Mutations in a nanobody against a Chloroflexota carrier domain-containing protein

Target sequence: MTTATAMNKTEIRGVLLEALAMIAPEADFAMLTPDANVRETLDIDSFDFLNFLIEVDRILGVETPEADYGRLNSLDEMVAYFGVRVST

Starting design, a 123-residue nanobody: QVQLQESGGGLVQAGGSLRLSCAASGQTLSRKAVGWFRQAPGKEREFVALIGALFGSPYYADSVQGRFTISRDNAETTVYLQMNSLKPEDTAVYYCAAGNRVVALRESEYDYWGQGTQVTVSS

Computed backbone of the complex, before any changes:
Amino acid sequence: MTTATAMNKTEIRGVLLEALAMIAPEADFAMLTPDANVRETLDIDSFDFLNFLIEVDRILGVETPEADYGRLNSLDEMVAYFGVRVST
Amino acid sequence: QVQLQESGGGLVQAGGSLRLSCAASGQTLSRKAVGWFRQAPGKEREFVALIGALFGSPYYADSVQGRFTISRDNAETTVYLQMNSLKPEDTAVYYCAAGNRVVALRESEYDYWGQGTQVTVSS
């Protein structure tokens, strides 16, 4: 796809929210501020988190090694993490 | 299953605007990603825009970013593509498509397709 050159931060945030909504369909996203801890806010366990990352990989083509999980706490951190990796 | 019908195409001068509609029948578009694709004569079909299934997040090809806007009605039966500042390069048959993934960036991920509507932009 020729459009993969530059997903902007808003589009990446949208992908993350769509994937989170798929994983946690009953969660209340109104409490998810950009700096809130996602897993705590949405009550996502480690199995759900892995499934979220699998879906993000399917959409964006970015694998996330377990060593990086500690960098993926807030929505802002995730947008920054994936933003630099989708661009490259 | 869902059937899709595009409308709103036509002939427009460069710099003009058109609004395409994609109407669903049989089922609503609830929980479906919906995309617009286009194909000019002699070229491969290319992605234009999509709206995500659950959050309604929009995505655009670089060539249309800032000029086109995708949206979905509240009843989730119709998706719109507002096309502003049209250029001759936008001339194509525009296809609406729907898939069961929350976001579908690849054409192969779309299971339901409309017949297409012609958009012609004259200089």

The starting design sat against the target's helices through its CDR2 and CDR3 loops. In CDR2, the backbone of residues 53 to 57 hydrogen-bonded to target E18, while L54, F55 and Y59 covered nearby surface. CDR3 reached target M22, R58 and I59. Binder R101 and R106 lay near the like charge of target R58, and binder E109 formed a salt bridge with it.

All structures and binding changes here were computed, and none was measured. Numbering is sequential along each chain and follows no antibody scheme. Mutations always refer to the binder, and each round was compared with the working design, the best up to that point.

1. A53H/S57Y was predicted to worsen binding greatly, and no reliable complex emerged. Both CDR2 residues had hydrogen-bonded to target E18, with S57 also lying against target G14. Two rings may have been too bulky for so close an approach. The starting design was retained.

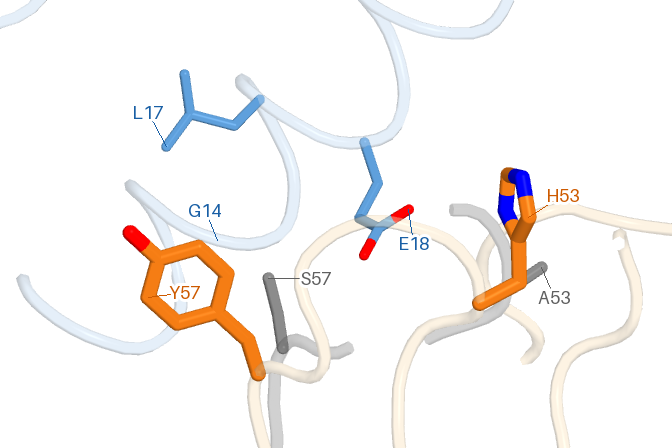
S57Y and A53H beside target G14, L17 and E18, with old side chains gray, new ones orange and target residues blue. In every panel, a dashed line is a polar contact in that particular model; the text counts only contacts that most of the models share.

2. With F55V/L105F, the binder was expected to hold the target far more tightly. V55 kept the backbone bond to target E18 and contact with L17 and E18, but no longer reached target F29. In CDR3, F105 rested on target M7, whereas leucine had met target I59. These contacts did not explain so large a gain. The variant became the working design.

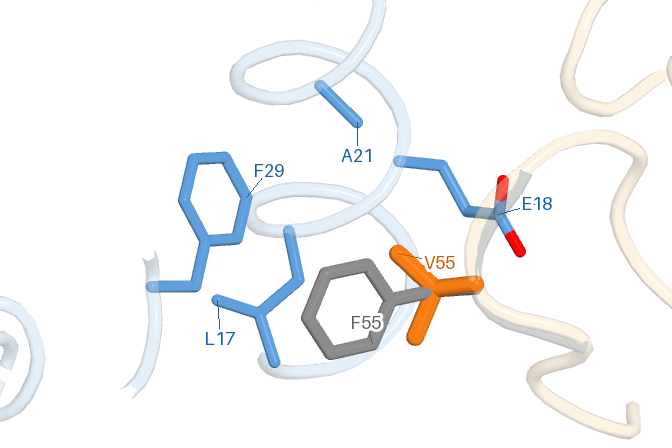
F55V with target L17, E18, A21 and F29.

3. For V55Y/Y59I, computed binding was about flat. Y55 made the same contacts as valine. Binder I59 touched only target E11, losing the tyrosine's contact with target M7 and V15 and its bonds to the backbone of G14 and V15. New hydrogen bonds, from binder S57 to the target G14 backbone and from binder Q65 to target E11, may have compensated. Neither mutation was kept.

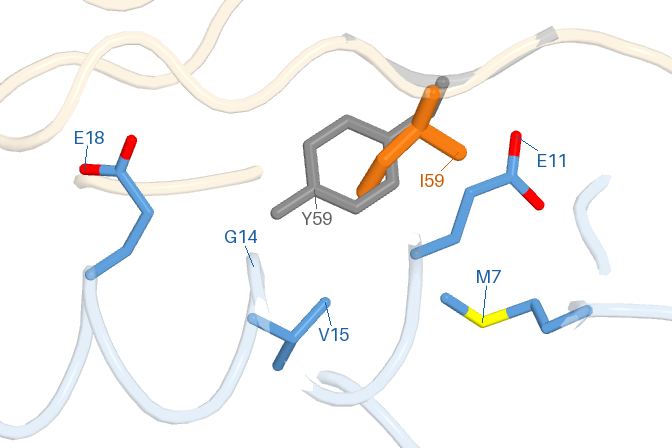
Y59I with target M7, E11, G14, V15 and E18.

4. G56N/R101H improved predicted binding. N56 preserved the glycine's backbone bond to target E18. H101 still lay against target R58 but, being mostly neutral, plausibly eased the repulsion between the arginines. Its share of the gain could not be separated from that of N56. Both joined the working design.

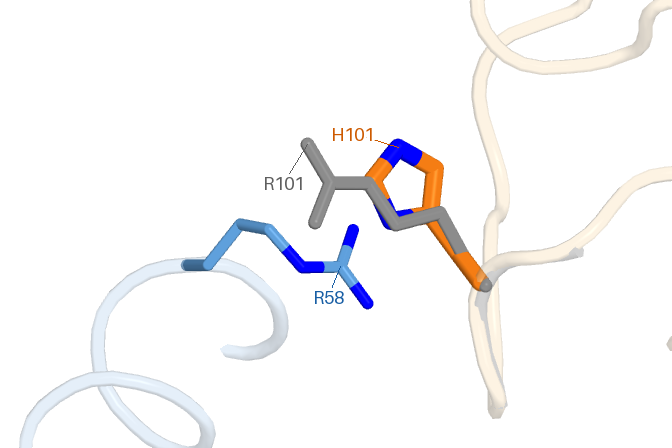
R101H beside target R58.

5. L54I/Y59P left the binder with a far weaker predicted hold and no dependable placement. L54 had covered target A21 and M22, and Y59 had spanned target M7, E11 and V15. Proline lacks both a hydroxyl and a backbone NH, and together with the branched isoleucine it may have distorted CDR2. The pair was dropped.

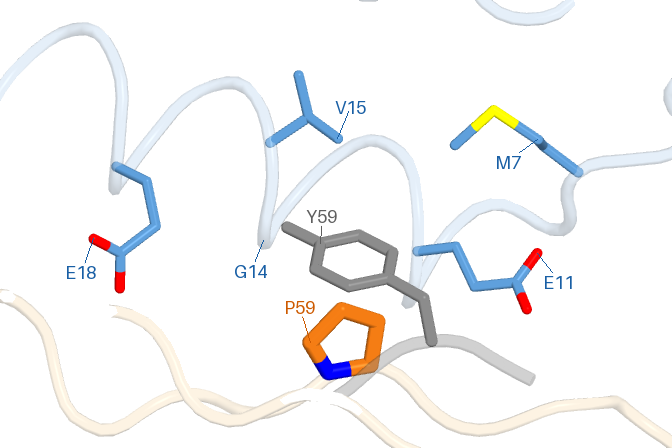
Y59P with target M7, E11, G14, V15 and E18.

6. For S57M/F105L, modelled binding was sharply down. M57 kept its contact with target G14 and E18 and its backbone bond, but lost the serine's side-chain bond to E18. Binder Y60 also lost its backbone bond to target E11. L105 touched target I59 as well as M7, and binder R106 bonded to the target R58 backbone, but these additions apparently could not make up the loss. The working design stood.

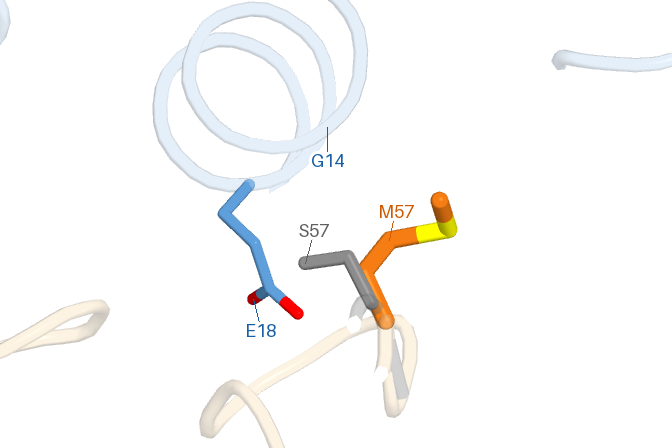
S57M with target G14 and E18.

7. H101E/F105V was predicted to worsen binding. E101 formed a salt bridge with target R58 but also came near the negative charge of target E55, which may have offset it. The smaller V105 touched target M1 in place of M7. Either mutation could have been responsible, and neither was kept.

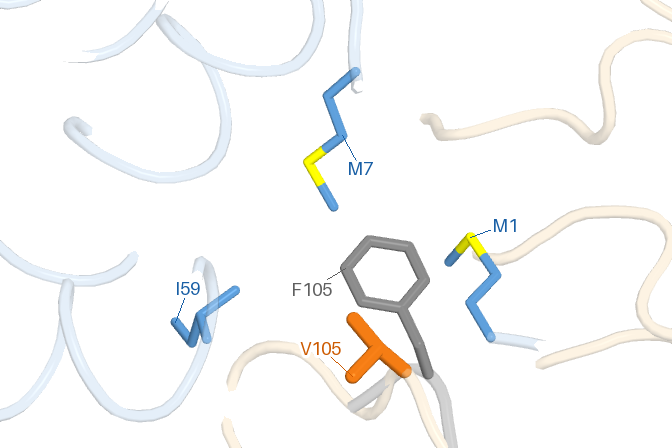
F105V with target M1, M7 and I59.

8. With G52N/L54R, the binder was expected to hold far less tightly, and its position became uncertain. G52 had only grazed target E18, but a side chain there may have crowded CDR2. Arginine also brought a charge to the site facing the nonpolar target A21 and M22. The variant was set aside.

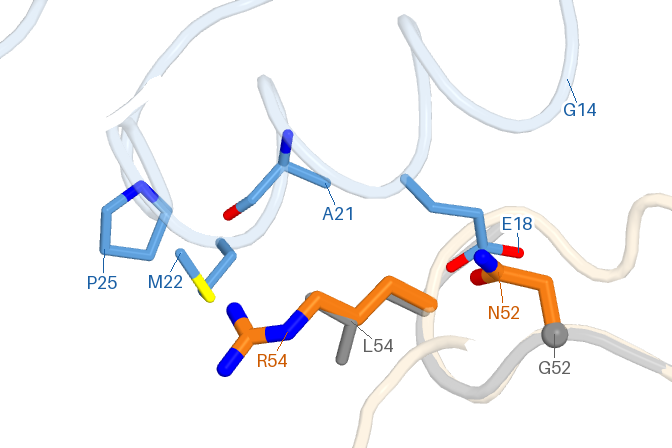
L54R and G52N, laid onto the earlier design's pose, with target G14, E18, A21, M22 and P25.

9. For L54N/S57D, computed binding was far down. N54 added a hydrogen bond to target E18 but lost contact with target M22. D57 lost the serine's bonds to E18 and scarcely met it or G14, as might be expected of one acid facing another. Binder Y60 let go of target E11, while F105 gained contact with target M1 and R106 bonded to the target R58 backbone. The pair was not adopted.

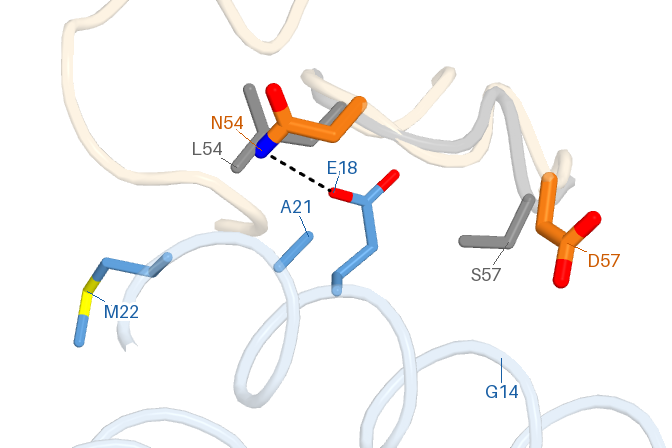
L54N and S57D with target G14, E18, A21 and M22.

10. A53V/P58I greatly worsened predicted binding. V53 kept the backbone bond to target E18, and binder I58, like the proline, only brushed target E11. Binder R106 gained a bond to the target R58 backbone. The contacts did not account for the decline, although alanine and proline may have helped shape CDR2. Both original residues stayed.

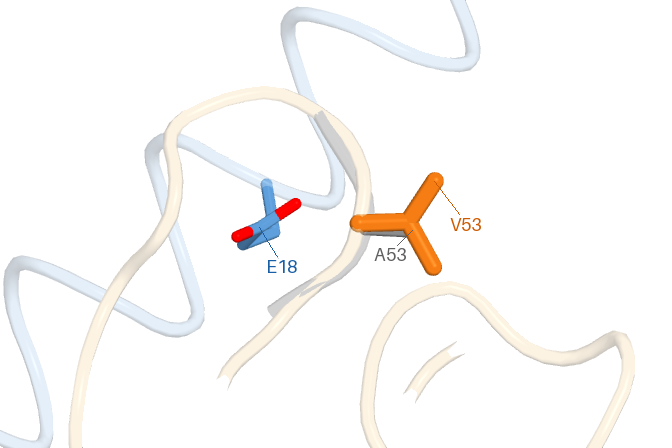
A53V beside target E18.

11. N56T/V103S gave a far weaker predicted hold, with no trustworthy complex. N56 had bonded to target E18 through its backbone, and V103 had lain against target E18 and I59. Threonine may have strained a turn suited to glycine or asparagine, while serine offered less nonpolar surface than valine. The working design was unchanged.

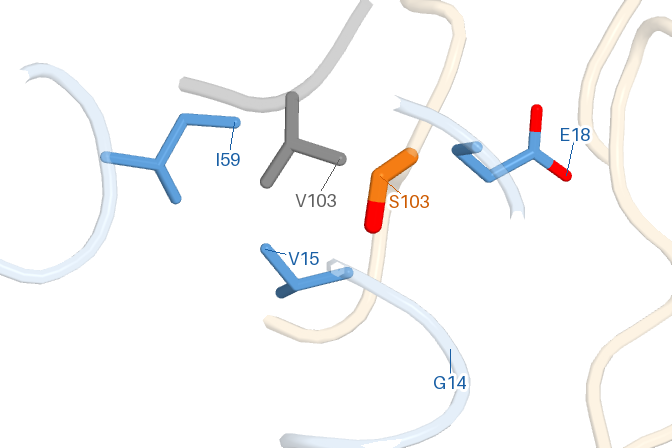
V103S with target G14, V15, E18 and I59.

12. For L54Y/V102P, modelled binding was up. Y54 kept the leucine's backbone bond to target E18 and its cover of A21 and M22. P102 added target A19 to the valine's contacts with E18, M22 and E55. Binder Y59 moved a hydrogen bond from the backbone of target G14 to that of E11, and Y60 lost its bond to E11. A broader ring at 54 or a stiffer, closer-fitting CDR3 may have helped. Both mutations were carried forward.

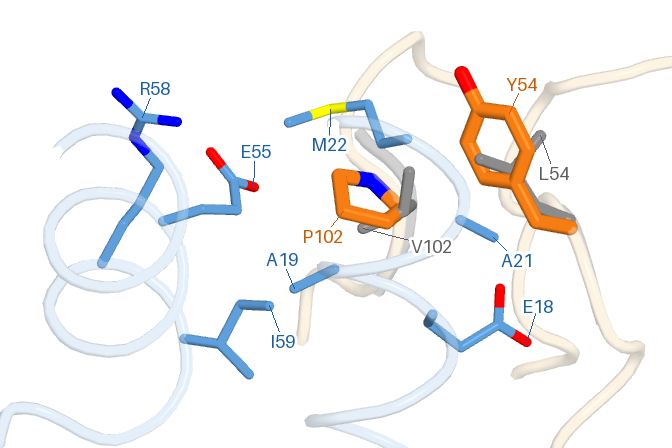
V102P and L54Y with target E18, A19, A21, M22, E55, R58 and I59.

13. H101W/V103L was predicted to worsen binding greatly. W101 reached target E55 as well as R58. L103 added target V15 to the valine's contacts with E18 and I59, and made a backbone bond to target R58. The added contacts left the decline unexplained, though the larger side chains may have fitted with strain. Neither was kept.

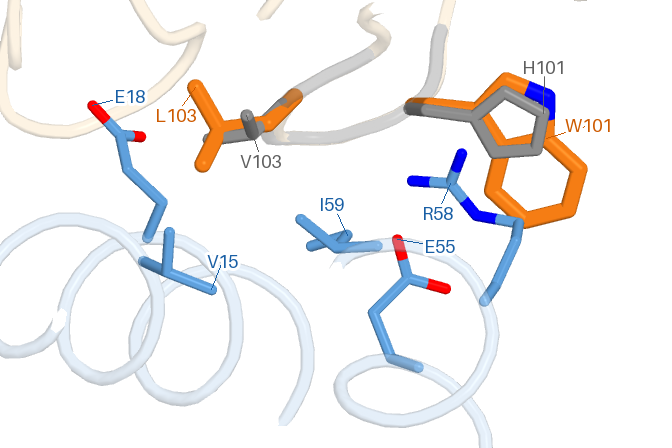
V103L and H101W with target V15, E18, E55, R58 and I59.

14. With G52V/Y59N, the binder was expected to hold far less tightly and could not be placed reliably. Y59 had contacted target M7, E11 and V15 and bonded to the backbone of the latter two. Because its replacement had been tolerated in round 3, crowding by V52 near target E18 was a plausible cause, though an unproven one. The pair was discarded.

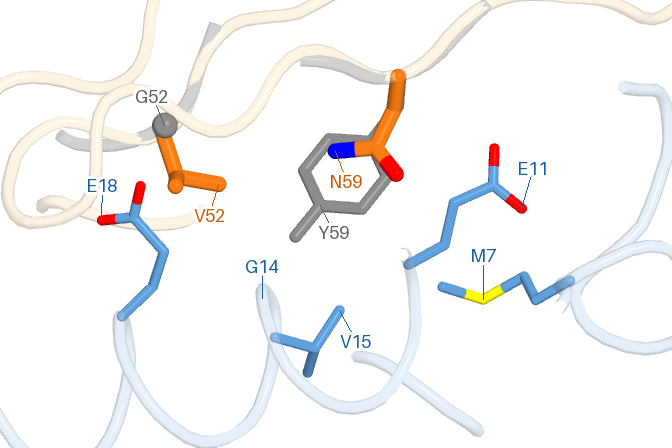
Y59N and G52V, laid onto the earlier design's pose, with target M7, E11, G14, V15 and E18.

15. For V103N/E109W, computed binding fell steeply, and the docking position was unresolved. Asparagine put a polar group where valine had met target E18 and the hydrophobic I59. Binder E109 by then only skimmed target R58, but tryptophan removed a complementary charge and added bulk. The working design remained.

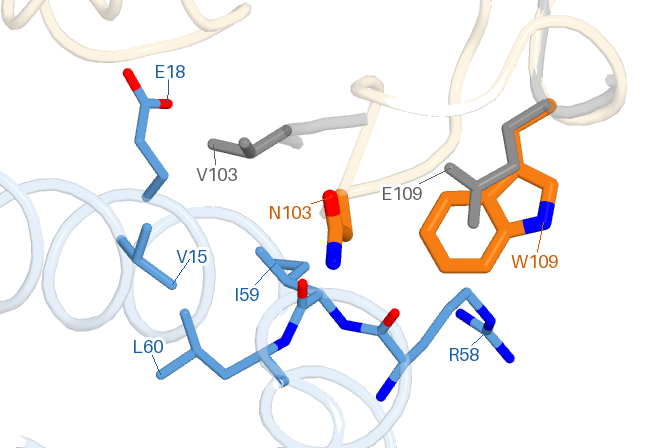
V103N and E109W, laid onto the earlier design's pose, with target V15, E18, R58, I59 and L60.

16. H101R/F105L worsened predicted binding. These reversions restored the like-charge pairing with target R58 and exchanged the phenylalanine's contact with target I59 for glancing ones with T2, A4, M7 and I59. Binder V103 gained target V15, but P102 lost A19 and Y59 lost its bond to the E11 backbone. The result supported H101 and F105 as a pair, and both were retained.

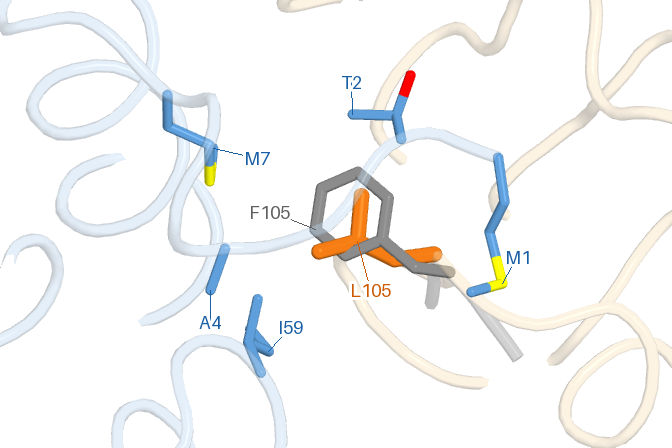
F105L with target M1, T2, A4, M7 and I59.

The best design came from round 12 and carried L54Y/F55V/G56N/R101H/V102P/L105F. It was predicted to bind far better than the starting design, and its interface was modelled with confidence.

Final design: QVQLQESGGGLVQAGGSLRLSCAASGQTLSRKAVGWFRQAPGKEREFVALIGAYVNSPYYADSVQGRFTISRDNAETTVYLQMNSLKPEDTAVYYCAAGNHPVAFRESEYDYWGQGTQVTVSS

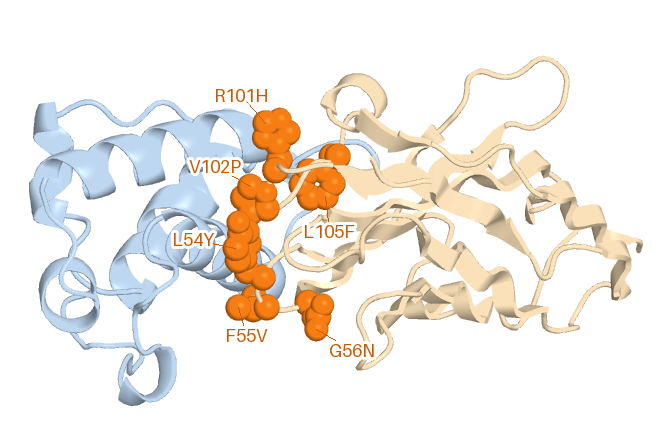
The whole final complex, with the target pale blue, the binder pale orange and side chains that differ from the start as orange spheres.

Because mutations came in pairs, preferences at single positions remained inferences. The predictions favored a CDR2 that held target E18 through the backbone of residues 53 to 57, with small residues at 52 and 53, glycine or asparagine at 56, a hydrogen-bonding serine at 57 and proline at 58. They favored tyrosine at 54 over target A21 and M22, and valine at 55 against target L17. Y59 covered target M7, E11 and V15, although isoleucine there was tolerated alongside Y55.

In CDR3, the predictions favored a mostly neutral histidine at 101 beside target R58, proline at 102 against target A19 and M22, and valine at 103 and phenylalanine at 105 against target I59. They disfavored variants with added bulk at 52, 53 or 57, an acid facing target E18, asparagine or arginine at 54, a charged or very large residue at 101, a polar or larger one at 103, or a smaller one at 105.